# Editing a minibinder against a Mor transcription activator domain-containing protein

The target is a Mor transcription activator domain-containing protein from Eubacteriales.

Target sequence: MSYIKAAQILPEDLLRQVQDYVDGAYIYIPRVAQKRGSWGSNTTLRDELARRDAAIYREHQSGCPTRALAKKYFLSEKSIQRILRSQRQQKQVEE

Starting binder: SLEKEKEEGLEEIKRYYKKFGINYKKFENKIEEAYKNDMLSAFDDIISYLRKYAATGDEKEKAKLIQNIDGTLDIYAEKIEKLKKKAQQ

This is the structural model for those sequences.
């Protein structure tokens, strides 16, 4: 499936804002790598994965062993340990 | 080791794709890119969905899980692109 790149690279609201400043004139808009490969369909999935990882971390802190978390979340124990490590590092960076 | 974990994750993904007849070629380039960029989190997420796929008998849920795998690959493709831009400095 092909797609048209021009106006789809800029959201309509952003394009309208540009037109408020320069309408009917030549401007150079430098080209960068595609801002997003797909339209907003991944936002909910990102939130879902982030909530999963946060829940894994909270349940582990509450005493749930990694073996039980692996079964509950359909992951290996190695995967659970990677998620816990990543979550711990994110908490430390936030502070 | 990281390389062994990458190989184990990739082999598990391929086994599920082969077992369930999922079109691996559709996803192959994104999975290979995640492998090259040490994105073990991508494999964790994908394997979780594939294991759920194996556990369910509901065809509608299976279709949703394939959509989630595709969306997960797009998420990690974006992360890889951001990392490549930062490294070009």
């Amino acid at each position: 499936m092909s797609y048209i790149k021009a106006a789809q690279i800029l959201p309509e609201d952003l394009l309208r804002q540009v037109q408020d400043y320069v309408d009917g004139a030549y401007i150079y808009i430098p080209r960068v790598a595609q801002k997003r490969g797909s339209w907003g369909s991944n936002t909910t999935l990102r939130d879902e994965l982030a909530r999963r990882d946060a829940a894994i971390y909270r349940e582990h802190q509450s005493g749930c062993p990694t073996r039980a978390l692996a079964k509950k979340y359909f992951l290996s124990e190695k995967s659970i340990q990677r998620i816990l490590r990543s979550q711990r590092q994110q908490k430390q960076v936030e502070e | 080791s990281l390389e062994k974990e990458k190989e184990e994750g990739l082999e598990e993904i391929k086994r599920y794709y082969k077992k369930f007849g999922i079109n691996y070629k559709k996803f192959e380039n994104k999975i290979e890119e995640a492998y090259k960029n040490d994105m073990l989190s991508a494999f964790d997420d994908i394997i979780s969905y594939l294991r759920k796929y194996a556990a369910t008998g509901d065809e509608k849920e299976k279709a949703k899980l394939i959509q989630n795998i595709d969306g997960t690959l797009d998420i990690y493709a974006e992360k890889i692109e951001k990392l490549k831009k930062k490294a070009q400095q």

All structures and binding effects here are computed predictions that only experiments could confirm.

## E5V

Q: With the starting binder as the reference, what does E5V in helix 1 do?

A: It is expected to reduce affinity, so the reference stands. Binder E5 forms a salt bridge with target R82, which a short, uncharged valine cannot do. That loss is a plausible cause, although the variant has no reliably modelled pose.

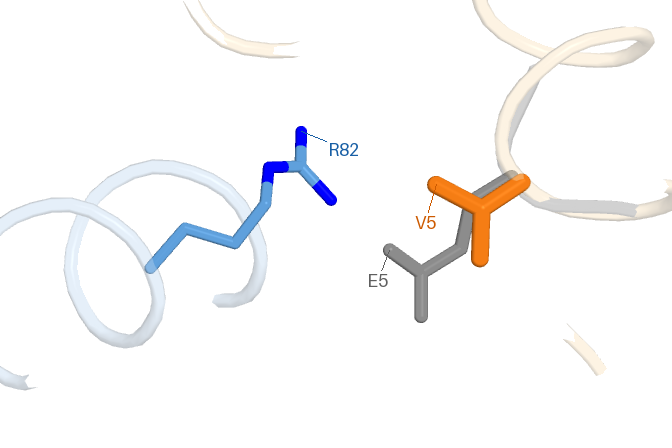
E5V overlaid on the reference pose near target R82, with the old side chain gray, the new one orange and target residues blue. Only one of the repeated predictions is pictured each time, with dashes for its possible hydrogen bonds; the description keeps to bonds found in a majority of the models.

## L40Q/I75P/E78P

Q: What happens with glutamine at binder position 40 and prolines at 75 and 78?

A: Affinity is expected to fall, and the edits are dropped. In the reference, L40 in helix 3 rests against target R82. In helix 4, I75 contacts target N42, L45 and R46, while E78 pairs with that same arginine. Prolines would remove these side chains and could distort the helix, but the variant's placement is uncertain and no edit can be blamed individually.

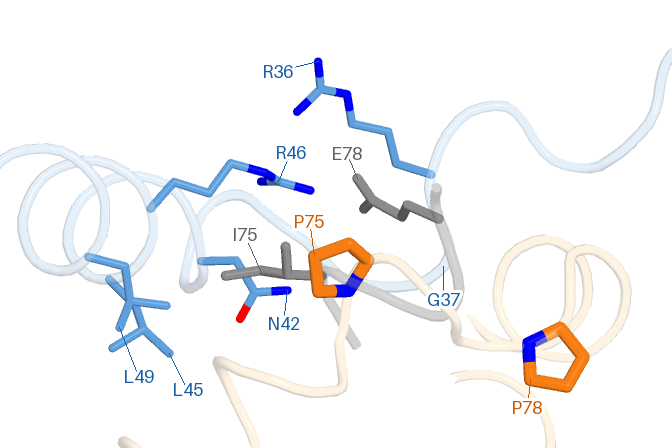
I75P/E78P overlaid on the reference pose, with target residues including N42, L45 and R46.

## S48M

Q: How does S48M in helix 3 fare?

A: It is expected to enhance affinity, and this variant becomes the reference. Binder S48 hydrogen-bonds to the backbone of target Y73 and contacts target L75. Methionine gives up the hydrogen bond but lies against both R52 and L75 of the target. Its long, flexible side chain probably buries enough nonpolar surface to outweigh the loss.

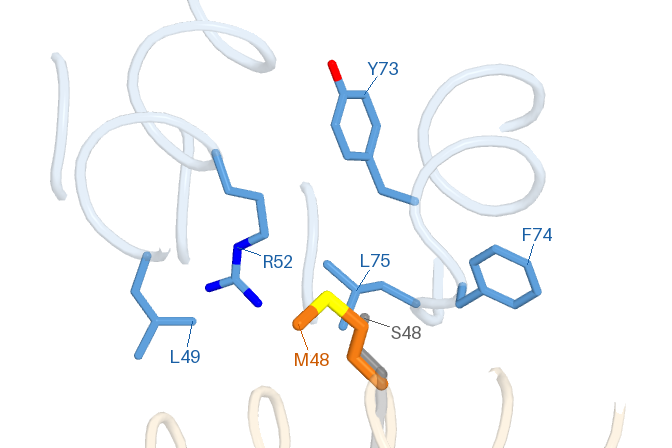
S48M among target L49, R52, Y73, F74 and L75.

## Y49K

Q: What follows from Y49K, one position further along the binder?

A: A large reduction in affinity is expected, so tyrosine stays. Binder Y49 sits against target L49, and the variant yields no dependable pose. A charged lysine is likely a poorer neighbour for leucine than an aromatic ring is.

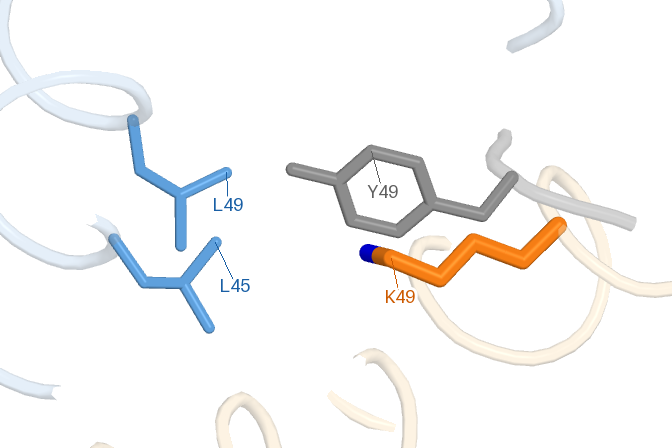
Y49K beside target L45 and L49.

## D45F

Q: What does D45F in helix 3 do?

A: It is expected to reduce affinity sharply and is not kept. Binder D45 contacts target L49 and forms a salt bridge with target R52. The variant cannot be placed with confidence, but phenylalanine removes the charge and may be too bulky for this spot.

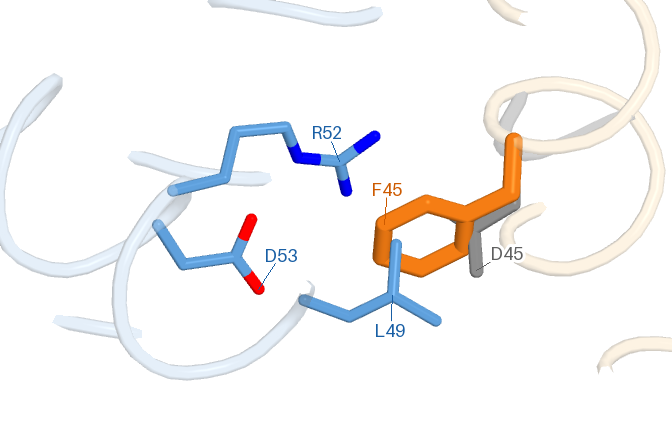
D45F overlaid on the reference pose near target L49, R52 and D53.

## D74E

Q: How does the binder respond to D74E in helix 4?

A: Expected affinity is essentially unchanged, and the reference keeps D74. Both side chains only graze target N42, so lengthening the acid seems to offer nothing new.

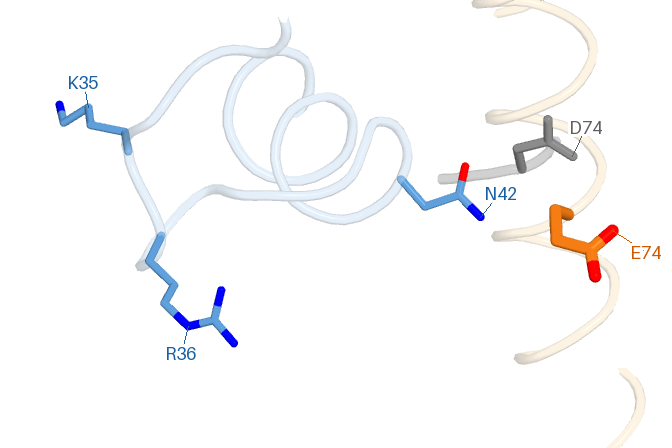
D74E with target K35, R36 and N42.

## L40F/K52I/D74R

Q: What comes of combining L40F and K52I in helix 3 with D74R in helix 4?

A: Together they are expected to reduce affinity greatly, and none is carried forward. Binder L40 leans on target R82, binder K52 lies against target F74, and binder D74 skims target N42. The edits reshape side chains used for packing and reverse a charge. With no trustworthy pose for the variant, their separate effects remain unknown.

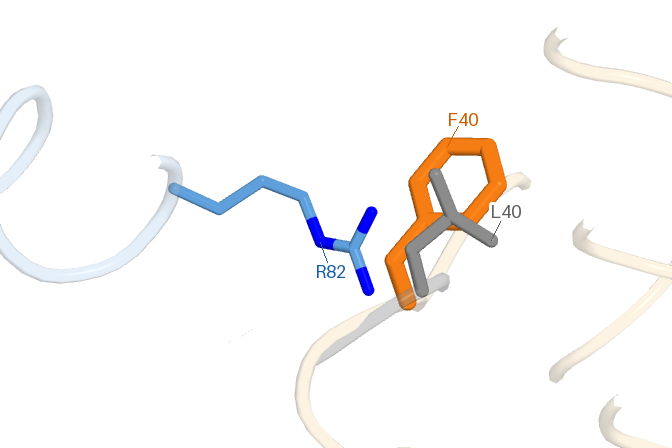
L40F overlaid on the reference pose beside target R82.

## D45Y

Q: What happens with tyrosine in place of binder D45?

A: Much lower affinity is expected, so D45 remains. No reliable pose emerges. Tyrosine has a hydroxyl that phenylalanine lacks, but it still cannot form the salt bridge with target R52. Both variants suggest a need for negative charge, small size or both.

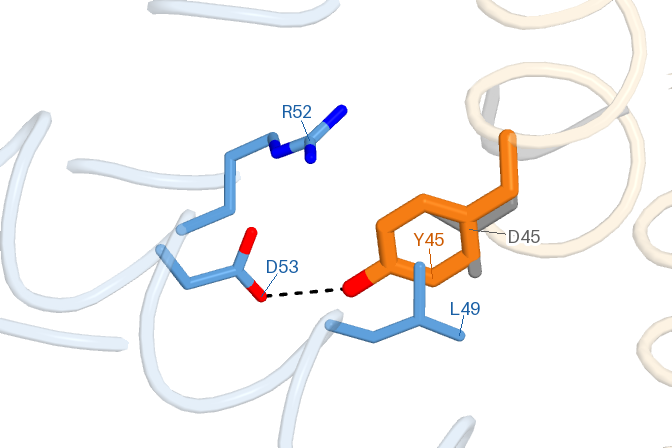
D45Y near target L49, R52 and D53.

## I47L

Q: What is the effect of I47L in helix 3?

A: The edit is expected to enhance affinity and joins S48M in the reference. Either side chain only brushes target F74. Nearby, binder R51 switches its hydrogen bond from the backbone of target L75 to that of F74. Leucine suits helices better than isoleucine and may subtly adjust the fit, but its own contacts do not explain the gain.

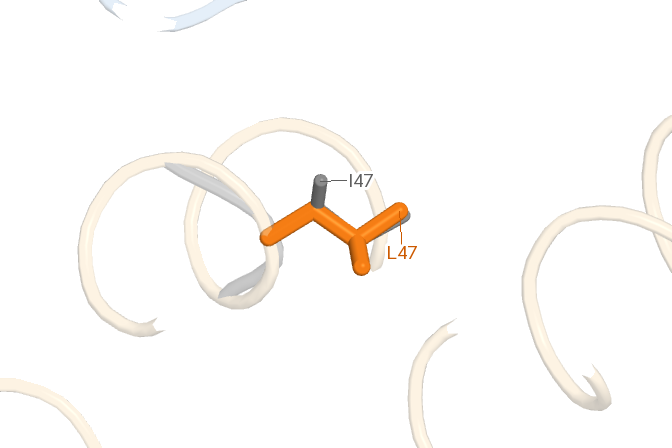
I47L, with the previous binder overlaid on the new pose.

## Y49R

Q: How does arginine fare in place of binder Y49?

A: It is expected to reduce affinity markedly, and the reference is retained. Binder Y49 now makes only light contact with target L45 and L49, whereas arginine forms a salt bridge with target E48. A new ion pair is thus no guarantee of a gain. Together with Y49K, this suggests that the ring matters or that positive charge is unwelcome here.

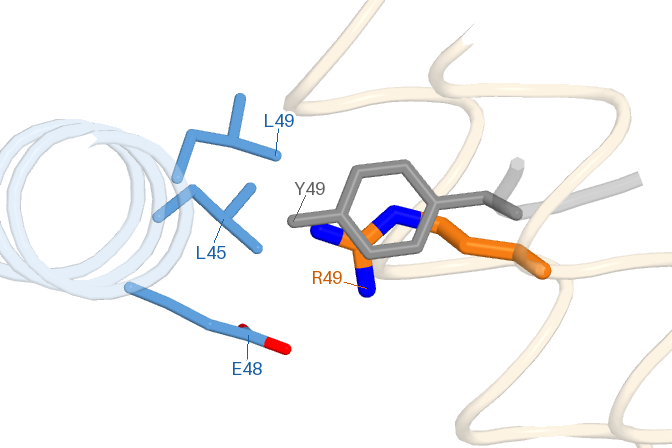
Y49R with target L45, E48 and L49.

## T72I

Q: What does T72I in helix 4 change?

A: Affinity is expected to stay about level, so T72 remains. Both residues sit at the fringe of target L45 and L49. The pose shifts: binder E5 gains contact with target K78, and binder Y49 settles against target L45 and hydrogen-bonds to target E48. Binder N68 loses its contact with target L45. These changes may offset one another.

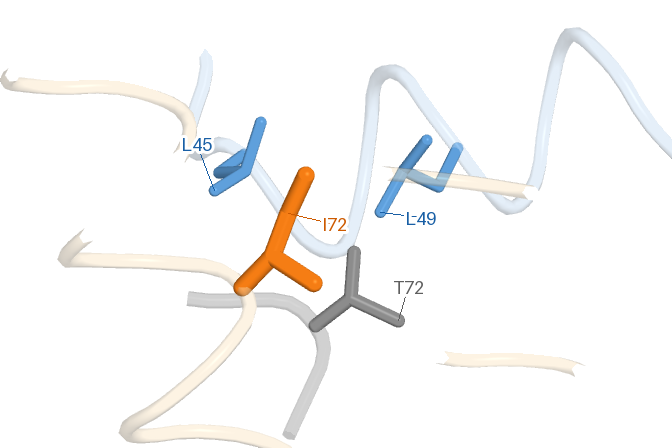
T72I beside target L45 and L49.

## R51S

Q: What results from R51S in helix 3?

A: Reduced affinity is expected, and R51 is kept. The arginine rests on target F74 and hydrogen-bonds to its backbone, while serine keeps only the packing. Binder M48 gains contact with target F74, and binder I75 loses contact with target N42. The missing hydrogen bond probably contributes to the decline.

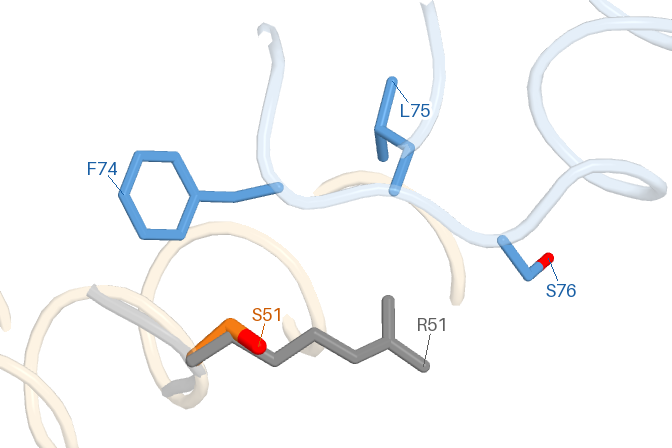
R51S near target F74, L75 and S76.

## A55R

Q: How does A55R, further along helix 3, compare with the reference?

A: It is expected to reduce affinity and is set aside. Alanine scarcely reaches target F74, while arginine lies against it. Binder E5 and Y49 gain contacts with target K78 and L45, respectively, and binder N68 loses target L45. These contacts do not readily explain the outcome, though added positive charge may be costly against an arginine-rich site.

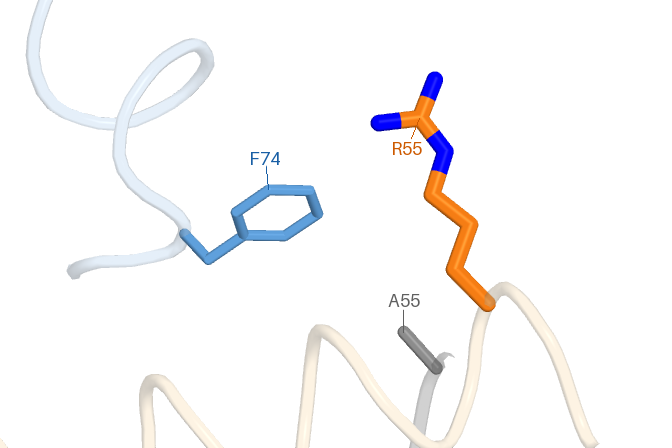
A55R beside target F74.

## E59W

Q: What does E59W in helix 4 do?

A: No appreciable change in affinity is expected, and the reference stands. The pose moves, but neither side chain holds a lasting contact with the target. Tryptophan's large surface apparently finds no partner here.

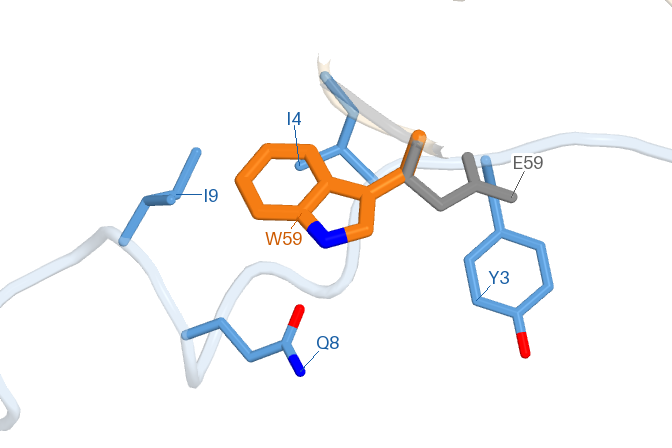
E59W, with the previous binder overlaid on the new pose and target Y3, I4, Q8 and I9 drawn.

## R51Q

Q: What happens with glutamine in place of binder R51?

A: Affinity is expected to drop steeply, so arginine stays. Like serine, glutamine still contacts target F74 but loses the hydrogen bond to its backbone. Both variants point to arginine's reach and hydrogen-bonding tip as useful. The contacts do not show why glutamine costs more than serine.

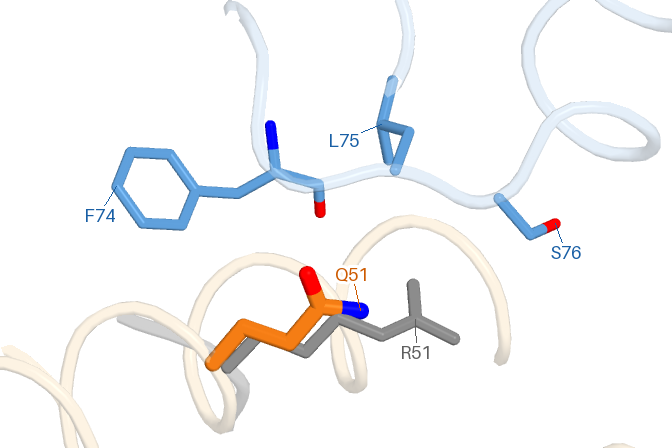
R51Q near target F74, L75 and S76.

## Y17F/G21D/N23D

Q: What comes of Y17F in helix 1 together with the loop edits G21D and N23D?

A: The combination is expected to enhance affinity, and all three edits enter the reference. None of these positions is in stable contact with the target before or after, so direct contacts do not explain the gain. Extra negative charge might complement the basic site, or the binder's fold might be steadier. No single edit can be credited.

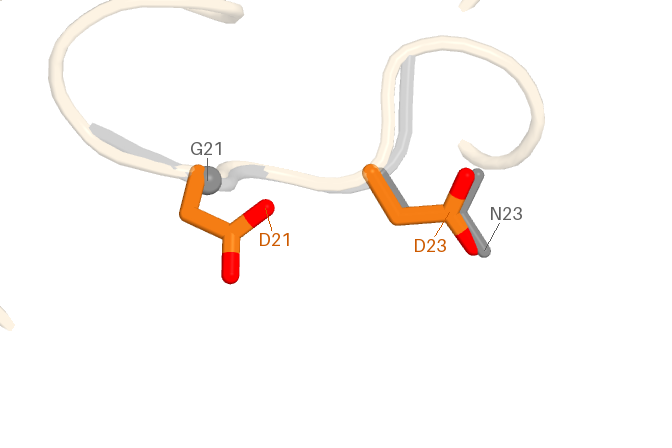
G21D/N23D, with the previous binder overlaid on the new pose.

## Y17F/G21D/N23D/I47L/S48M

The best design overall carries these five edits and is expected to have much higher affinity than the starting binder.

Final binder: SLEKEKEEGLEEIKRYFKKFDIDYKKFENKIEEAYKNDMLSAFDDILMYLRKYAATGDEKEKAKLIQNIDGTLDIYAEKIEKLKKKAQQ

Its interface is predicted with confidence and keeps most of the starting contacts. The backbone of binder G71 now hydrogen-bonds to target N42, while an initial salt bridge between binder E8 and target K78 no longer appears.

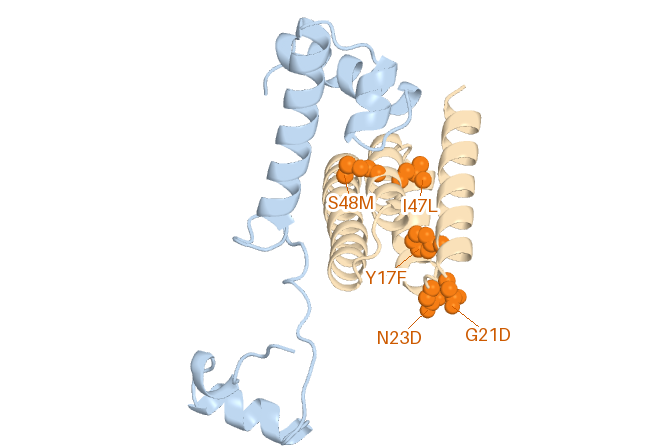
The final complex, with the target pale blue, the binder pale orange and side chains that differ from the start as orange spheres.

## What this target wants from a binder

The predictions favor acidic side chains facing the target's arginines. Binder E5 and D44 pair with target R82, binder D45 with target R52, and binder E78 with target R46. Binder D44 also hydrogen-bonds to target S79. Among these acids, only E5 and D45 are tested by single edits.

The models also favor packing along helix 3: binder L40 against target R82, a long nonpolar methionine at binder position 48 against target R52 and L75, and binder R51 and K52 against target F74. Within the binder, arginine is preferred at 51, where it bonds to the target backbone, as are leucine at 47 and tyrosine at 49. In helix 4, binder N68 and I75 cover target L45. Away from the interface, Y17F/G21D/N23D is favored as a set.

In the binder, the predictions argue against valine at 5, aromatic rings at 45, positive side chains at 49, serine or glutamine at 51, and arginine at 55. L40Q/I75P/E78P and L40F/K52I/D74R are disfavored as combinations, while D74E, T72I and E59W each offer no expected gain.